# Designing a minibinder for a SipL SPOCS domain-containing protein

The target is a SipL SPOCS domain-containing protein from Erysipelotrichales, or possibly one domain of it: MGDMMILTDHEVKTCLVYVLTPILQKYSIEIKEAHLAIHDVIELNAIVAYQDRIIDLATTFTIGYKDHKLCFDNMKGKVEYLFLQLNVVSVLQQLIHDDHFVVHNNSCYYKIDLPIQELTIEDEHLCISLKE

The starting design is a helical minibinder of 82 residues: NPLAEERRARVAEVKREFFEEIAENGGEPTPEIEDAVEFLVEFLSDLAQSVSDEGEDESAESFAEFLRELAEFFREFLERRN

The predicted pose of the binder on its target:
Amino acid sequence: MGDMMILTDHEVKTCLVYVLTPILQKYSIEIKEAHLAIHDVIELNAIVAYQDRIIDLATTFTIGYKDHKLCFDNMKGKVEYLFLQLNVVSVLQQLIHDDHFVVHNNSCYYKIDLPIQELTIEDEHLCISLKE
Amino acid sequence: NPLAEERRARVAEVKREFFEEIAENGGEPTPEIEDAVEFLVEFLSDLAQSVSDEGEDESAESFAEFLRELAEFFREFLERRN
Repeated sequence: MGDMMILTDHEVKTCLVYVLTPILQKYSIEIKEAHLAIHDVIELNAIVAYQDRIIDLATTFTIGYKDHKLCFDNMKGKVEYLFLQLNVVSVLQQLIHDDHFVVHNNSCYYKIDLPIQELTIEDEHLCISLKE
Repeated sequence: NPLAEERRARVAEVKREFFEEIAENGGEPTPEIEDAVEFLVEFLSDLAQSVSDEGEDESAESFAEFLRELAEFFREFLERRN
């Protein structure tokens, strides 16, 4: 079956926020605002609250689906709190320890069963190829 | 030792920016800044420990040292004010 779903950046943001919110709540992280743009990579800029402290997040990554996992690859970016900026991957690696969400090197993997054969970026949209 | 030199430069830059923030407020930290420093002491210490526990190379060790130096600087800042 060659069914395709094509998502705009707003739809991708909504889906990511929905999927990530329950995970982040376990680690005292709440998404206050999120802005997502799809180019050749995904750009995400967010304001989050961690233990009631407002933190700015700016990151880029590519996204894929393989072996029952959402893959957020080649992550780059920073987390900023007042005058301090830290690498986003290092902070995530320290804060999140979960059987379903693993940070390794510059990649994040979220274990989830979806009927997805492939995720690609085409013409600034996220294209989802469904499994039969 | 390029990693140690880079680390010391980054620490110095953070200290400079911190004191510039204080100077802009008349030389005294605001209650918001004091609260942030209290939070950062614990957070940076925990992050440094996590990086050290999982790190296996000189780059990870340098980053952990950077975090520990900042945590100690902020801890000393709080202690001197009491």

The site is largely hydrophobic. The binder's second helix lies across it, setting Ala36, Phe39, Leu40, Phe43 and Leu44 against target Tyr50 and the stretch from Tyr81 to Leu84. At one end, binder Asp35 forms a salt bridge with target Arg53; at the other, the helix meets target Gln93 and Gln94. The first and third helices add contacts with target Phe83, Leu84 and Ser90.

Every structure here is a prediction, and every outcome is inferred from those predictions rather than measured. Each step makes one or more swaps in the running best, initially the starting design.

1. What happens with phenylalanine in place of both Ala36 and Leu40, and glutamine in place of Glu54, all on the second helix? The variant scores below the starting design and cannot be placed reliably on the target. Ala36 and Leu40 normally nestle against target Tyr81 and its neighbours, so added rings may crowd that patch. Glu54's hydrogen bond to target Gln93 is also at stake, however, and no single swap can be blamed.

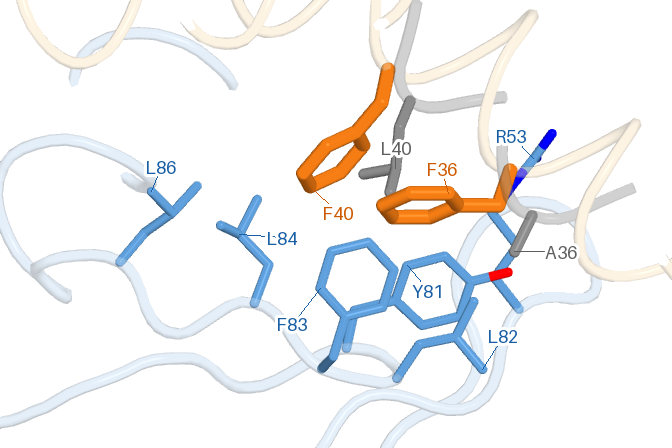
Phenylalanine in place of Ala36 and Leu40 near target Arg53, Tyr81, Phe83 and Leu84, with old side chains gray, new ones orange and target residues blue. Dashes in these pictures mark polar contacts in a single prediction; some don't hold up in repeat predictions, and the text doesn't count them.

2. Does aspartate in place of Ser59, on the third helix, make a difference? It scores about level with the starting design and is not kept. Neither side chain holds a lasting contact with the target, which may explain the indifference, although some packing shifts around target Phe83 and Ser90.

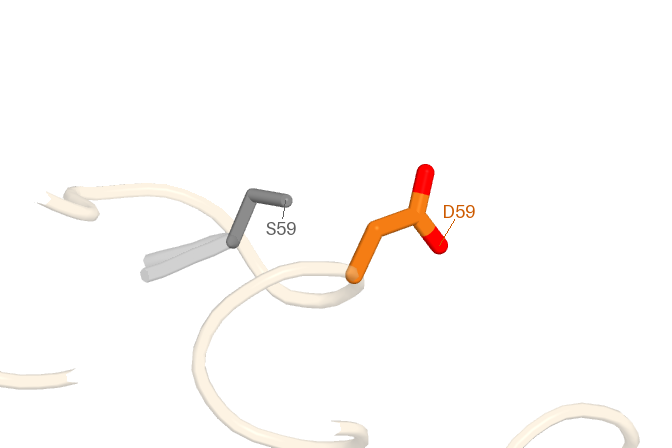
Aspartate in place of Ser59, with no target residue near enough to draw.

3. How does histidine fare in place of Ser50, on the second helix? This swap is expected to hurt. The small serine rests against target Gln94, whereas the histidine variant has no dependable predicted position on the target. A ring may be too bulky here.

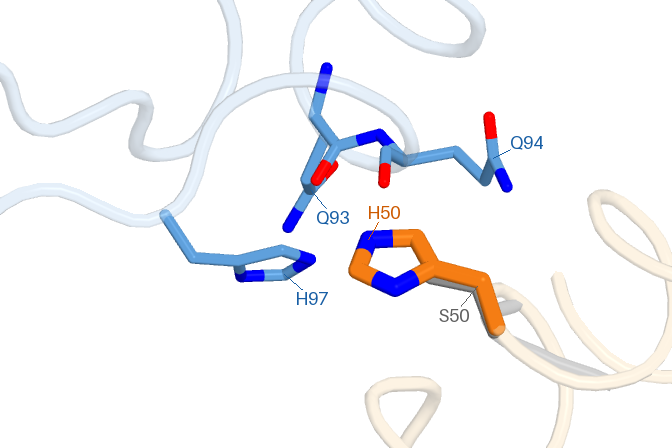
Histidine in place of Ser50, overlaid on the earlier pose beside target Gln93, Gln94 and His97.

4. What about arginine in place of Glu17, on the first helix? It scores far above the starting design and becomes the running best. Glutamate only grazes target Phe83, while arginine lies against that ring and forms a salt bridge with target Glu80. Binder Phe43 also picks up target Gln94. The likely explanation is that a long, positive side chain suits an aromatic surface beside an acid much better than another acid does.

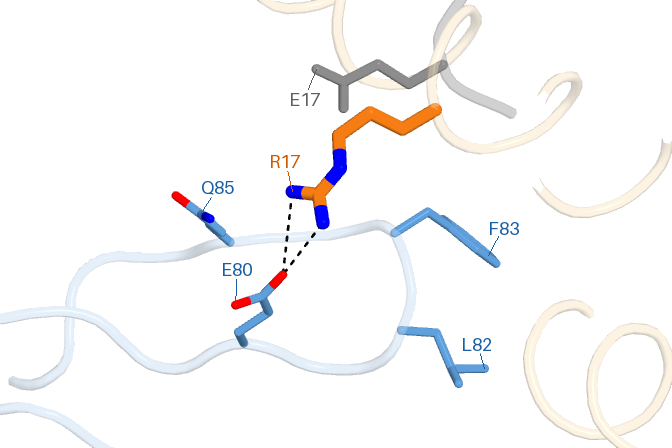
Arginine in place of Glu17, with target Glu80, Leu82, Phe83 and Gln85.

5. What comes of phenylalanine in place of Glu32, serine in place of Asp46 and threonine in place of Glu54, along the second helix? Together they score below the running best. Phe32 turns a glancing touch on target Leu82 into real packing, but Ser46 gives up a faint contact with target Gln94, and Thr54 loses the hydrogen bond to target Gln93. Binder Leu40 and Phe43 shed packing too. These losses plausibly outweigh the gain.

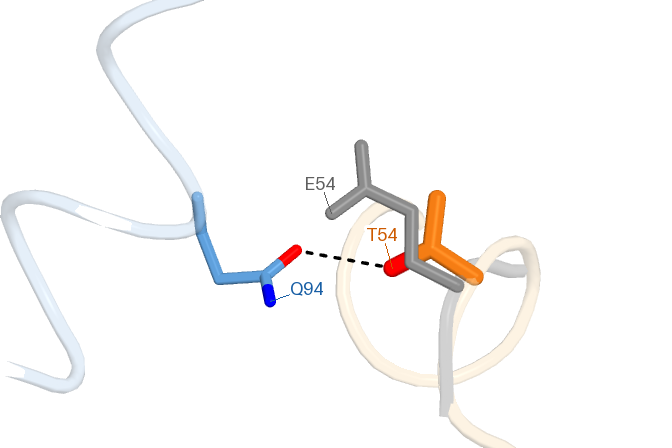
Threonine in place of Glu54 near target Gln94, with the old binder overlaid on the new pose.

6. How does the second helix take methionine in place of Ala36? The swap is expected to hurt badly. Alanine's methyl group sits against target Tyr81, and with methionine the arrangement of the complex becomes uncertain. Both residues are hydrophobic, so size is the more likely problem.

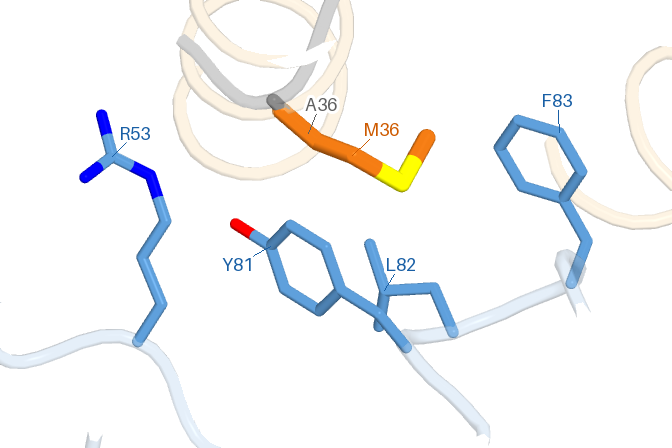
Methionine in place of Ala36, with target Arg53, Tyr81, Leu82 and Phe83.

7. What follows from glycine in place of Val14, methionine in place of Leu44 and asparagine in place of Glu54? This combination scores far below the running best, and its contacts cannot be read with confidence. Beforehand, Val14 and Leu44 press on target Leu84 from the first and second helices, while Glu54 hydrogen-bonds to target Gln93. Glycine removes a side chain and tends to loosen helices, but its share of the damage is unknown.

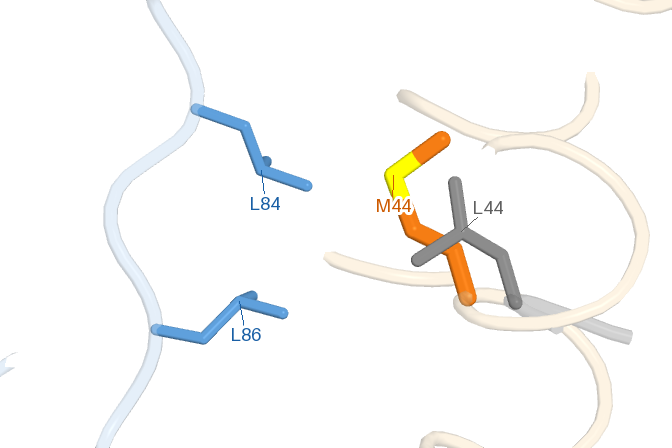
Methionine in place of Leu44, with target Leu84 and Leu86.

8. Does alanine in place of Val51, late in the second helix, change anything? It scores above the running best and is carried forward. Valine has no consistent contact, but alanine touches target Gln94 and hydrogen-bonds to it through its own backbone. Binder Ser50 gains hydrogen bonds to the same glutamine, and binder Phe43 trades target Gln94 and Leu95 for Tyr50. The smaller side chain seemingly lets this end of the helix settle closer.

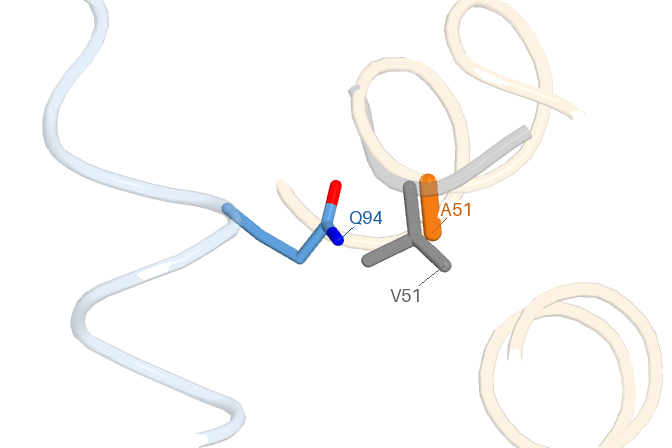
Alanine in place of Val51 beside target Gln94, with the old binder overlaid on the new pose.

9. What if the second helix has arginine in place of Leu40, serine in place of Leu47 and tyrosine in place of Glu54? The set is expected to hurt a great deal, and no trustworthy placement emerges. In the running best, Leu40 meets target Tyr81 and Phe83, Leu47 meets target Gln94, and Glu54 now hydrogen-bonds to target His97. Burying a charge at position 40 is a plausible cost, though the other swaps may contribute.

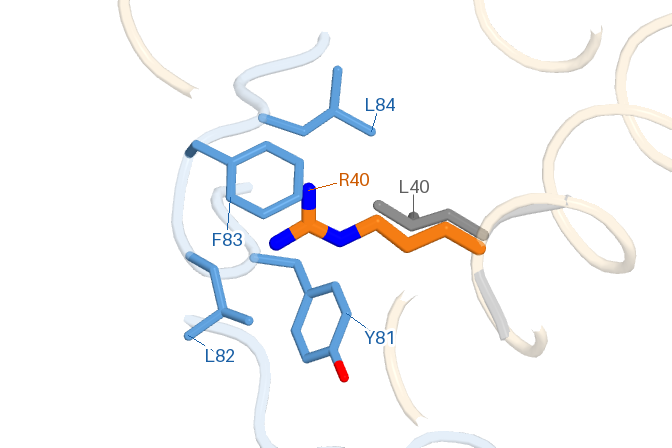
Arginine in place of Leu40, overlaid on the earlier pose with target Tyr81, Leu82, Phe83 and Leu84.

10. How does threonine do in place of Val14, on the first helix? It is expected to help, and it joins the running best. Threonine has nearly valine's shape, with a hydroxyl replacing a methyl group. Both lean on target Leu84, so the contacts do not explain the gain.

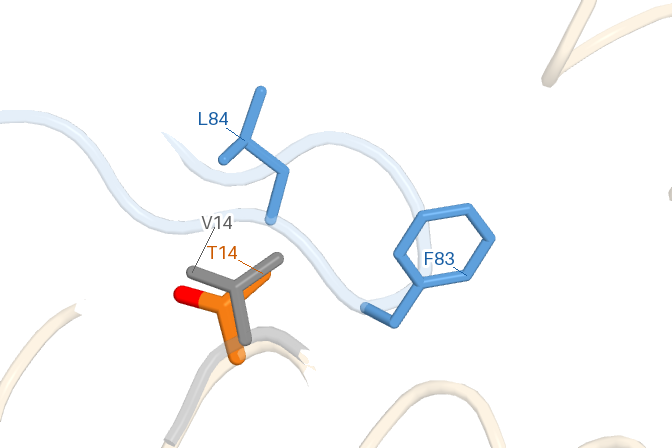
Threonine in place of Val14, with target Phe83 and Leu84.

11. What does aspartate do in place of Ala36, on the second helix? The design scores far below the running best. Where alanine simply touches target Tyr81, aspartate hydrogen-bonds to it, forms a salt bridge with target Arg53 and meets target Leu82. Elsewhere, binder Leu47 gains target Leu95, while binder Thr14 loses target Leu84. Stripping water from a charged group may cost more than the new bonds repay.

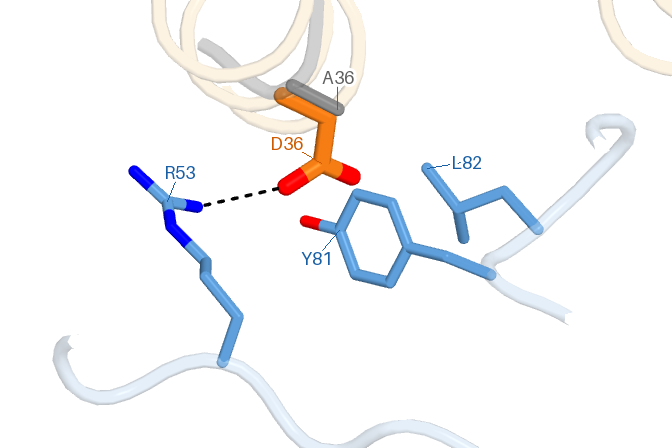
Aspartate in place of Ala36, with target Arg53, Tyr81 and Leu82.

12. How about isoleucine in place of Leu40, phenylalanine in place of Asp46 and asparagine in place of Glu54? These second-helix swaps score below the running best. Ile40 keeps leucine's partners, target Tyr81, Phe83 and Leu84, and Asn54 firms up a marginal contact with target His97. Phe46 replaces an unengaged aspartate but only skims target Gln94 and Leu95, perhaps leaving a greasy ring exposed. The first helix gains contacts with target Lys78 and Asn87, while its Arg17 loses target Gln85.

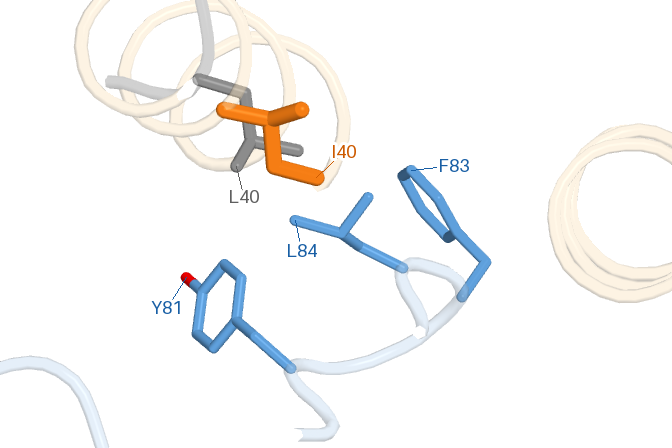
Isoleucine in place of Leu40, with target Tyr81, Phe83 and Leu84.

13. What is the effect of tryptophan in place of Thr14, on the first helix? It is expected to hurt severely. Tryptophan keeps the contact with target Leu84, adds target Phe83 and hydrogen-bonds to the backbone of target Leu82. Among other shifts, though, binder Phe18 and Leu40 move from Phe83 to Leu82, and binder Arg17 leaves target Gln85. The large ring appears to win its contacts at its neighbours' expense.

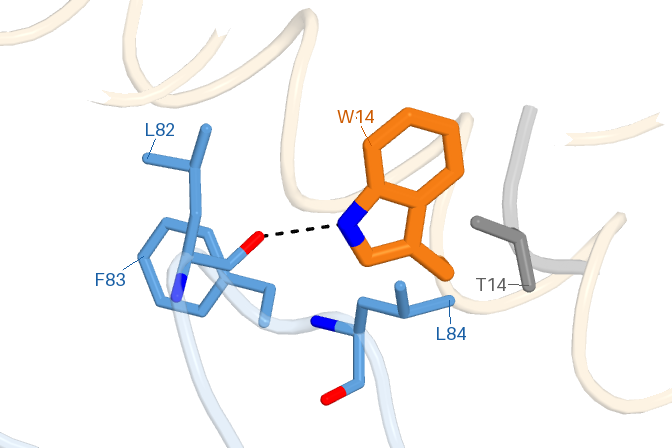
Tryptophan in place of Thr14, with target Leu82, Phe83 and Leu84.

14. Where do tryptophan in place of Phe39, isoleucine in place of Leu40 and asparagine in place of Glu54 lead? This second-helix trio scores above the running best, and all three are kept. Trp39 retains target Tyr50, Arg53 and Tyr81 and adds packing and a hydrogen bond with target Gln51. Ile40 and Asn54 behave as in step 12. Binder Leu44 takes over from Thr14 at target Leu84, and the third helix gains target Leu86 and Gln94. Tryptophan's larger ring and hydrogen-bond donor may be what helps, but step 12 also changes position 46, so the comparison does not isolate it.

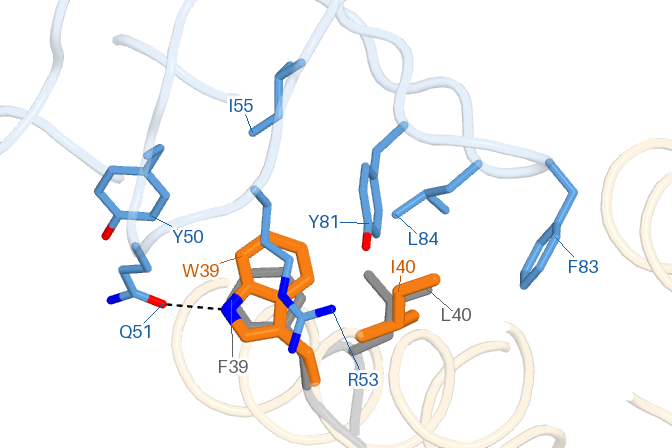
Tryptophan in place of Phe39 and isoleucine in place of Leu40, with target residues including Tyr50, Gln51, Arg53, Tyr81 and Phe83.

15. How does aspartate in place of Ala36 fare in this new setting? It scores below the running best. As in step 11, alanine's simple packing gives way to a salt bridge with target Arg53, a hydrogen bond to target Tyr81 and contact with target Leu82. The repeat suggests that this spot disfavors an acid even when it finds partners.

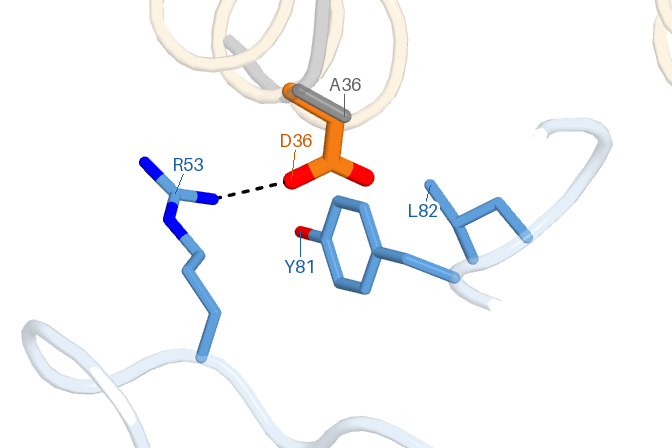
Aspartate in place of Ala36, beside target Arg53, Tyr81 and Leu82.

16. What happens with aspartate in place of Glu76, on the third helix? The swap is expected to be roughly neutral, and the running best stands. It shortens the side chain while preserving the charge, and neither residue engages the target consistently.

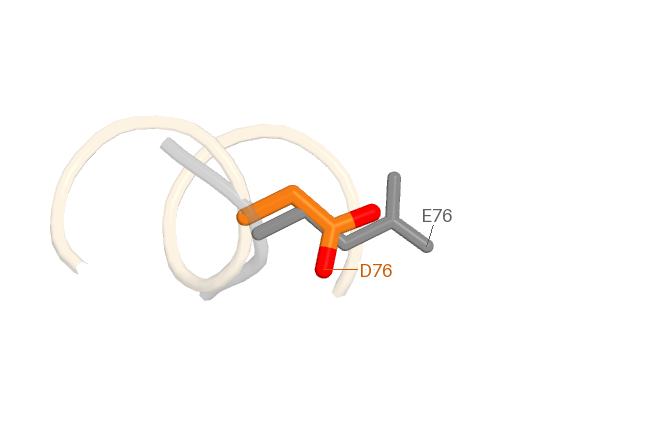
Aspartate in place of Glu76, with no target residue within drawing range.

17. What does tyrosine bring in place of Ser50, on the second helix? The variant scores far below the running best. Serine hydrogen-bonds to target His97 and to both the backbone and side chain of target Gln94. Tyrosine lies against both residues but bonds only to His97. Binder Arg10 and Thr14 gain hydrogen bonds elsewhere, while Arg17 and Leu67 lose packing. As with histidine, a ring probably prevents the close fit that serine allows.

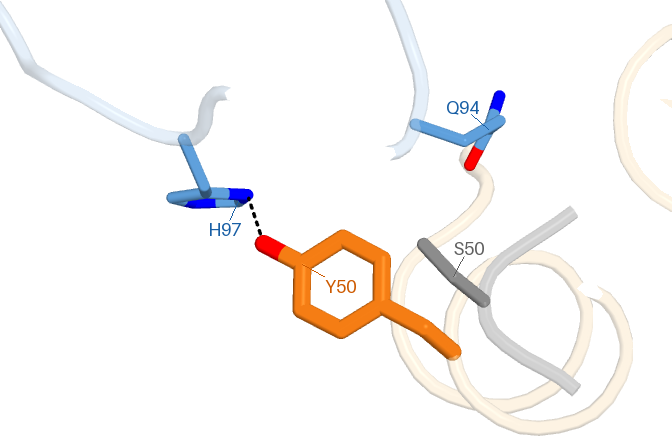
Tyrosine in place of Ser50, with target Gln94 and His97.

The overall best is the design from step 14, which scores far above the start and has a confidently predicted interface. It carries Thr14, Arg17, Trp39, Ile40, Ala51 and Asn54: NPLAEERRARVAETKRRFFEEIAENGGEPTPEIEDAVEWIVEFLSDLAQSASDNGEDESAESFAEFLRELAEFFREFLERRN

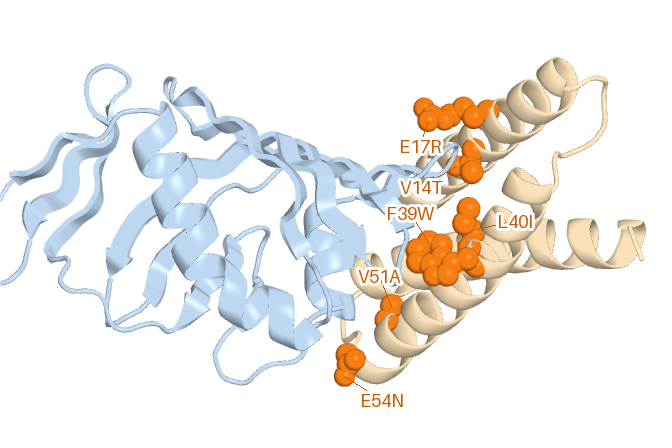
The whole final complex, with the target pale blue, the binder pale orange and side chains that differ from the start shown as orange spheres.

For this target, the predictions favor a hydrophobic center with matched charges at its rim. Binder Trp39, Ile40, Phe43 and Leu44 cover target Tyr50, Tyr81, Phe83 and Leu84, supported by binder Phe18 and Phe74, while binder Phe66 and Leu67 cover target Leu86. Trp39, Ile40 and Asn54 are supported only as a set. The clearest single gain is a long, positive side chain at position 17, which reaches target Glu80 and, in the final model, the backbone of target Leu82 and Phe83. Binder Asp35 supplies the opposite charge for target Arg53.

Where the chains come close, the predictions favor small residues: alanine at 36 against target Tyr81, and serine at 50 and alanine at 51 against target Gln94. Position 14 does best with the modestly sized threonine. They disfavor bulk or an acid at 36, rings at 50, tryptophan at 14 and, less certainly, a ring or a positive charge at 40. Extra contacts at these positions are no guarantee of better predicted binding, especially when they bury a charge or displace a neighbour.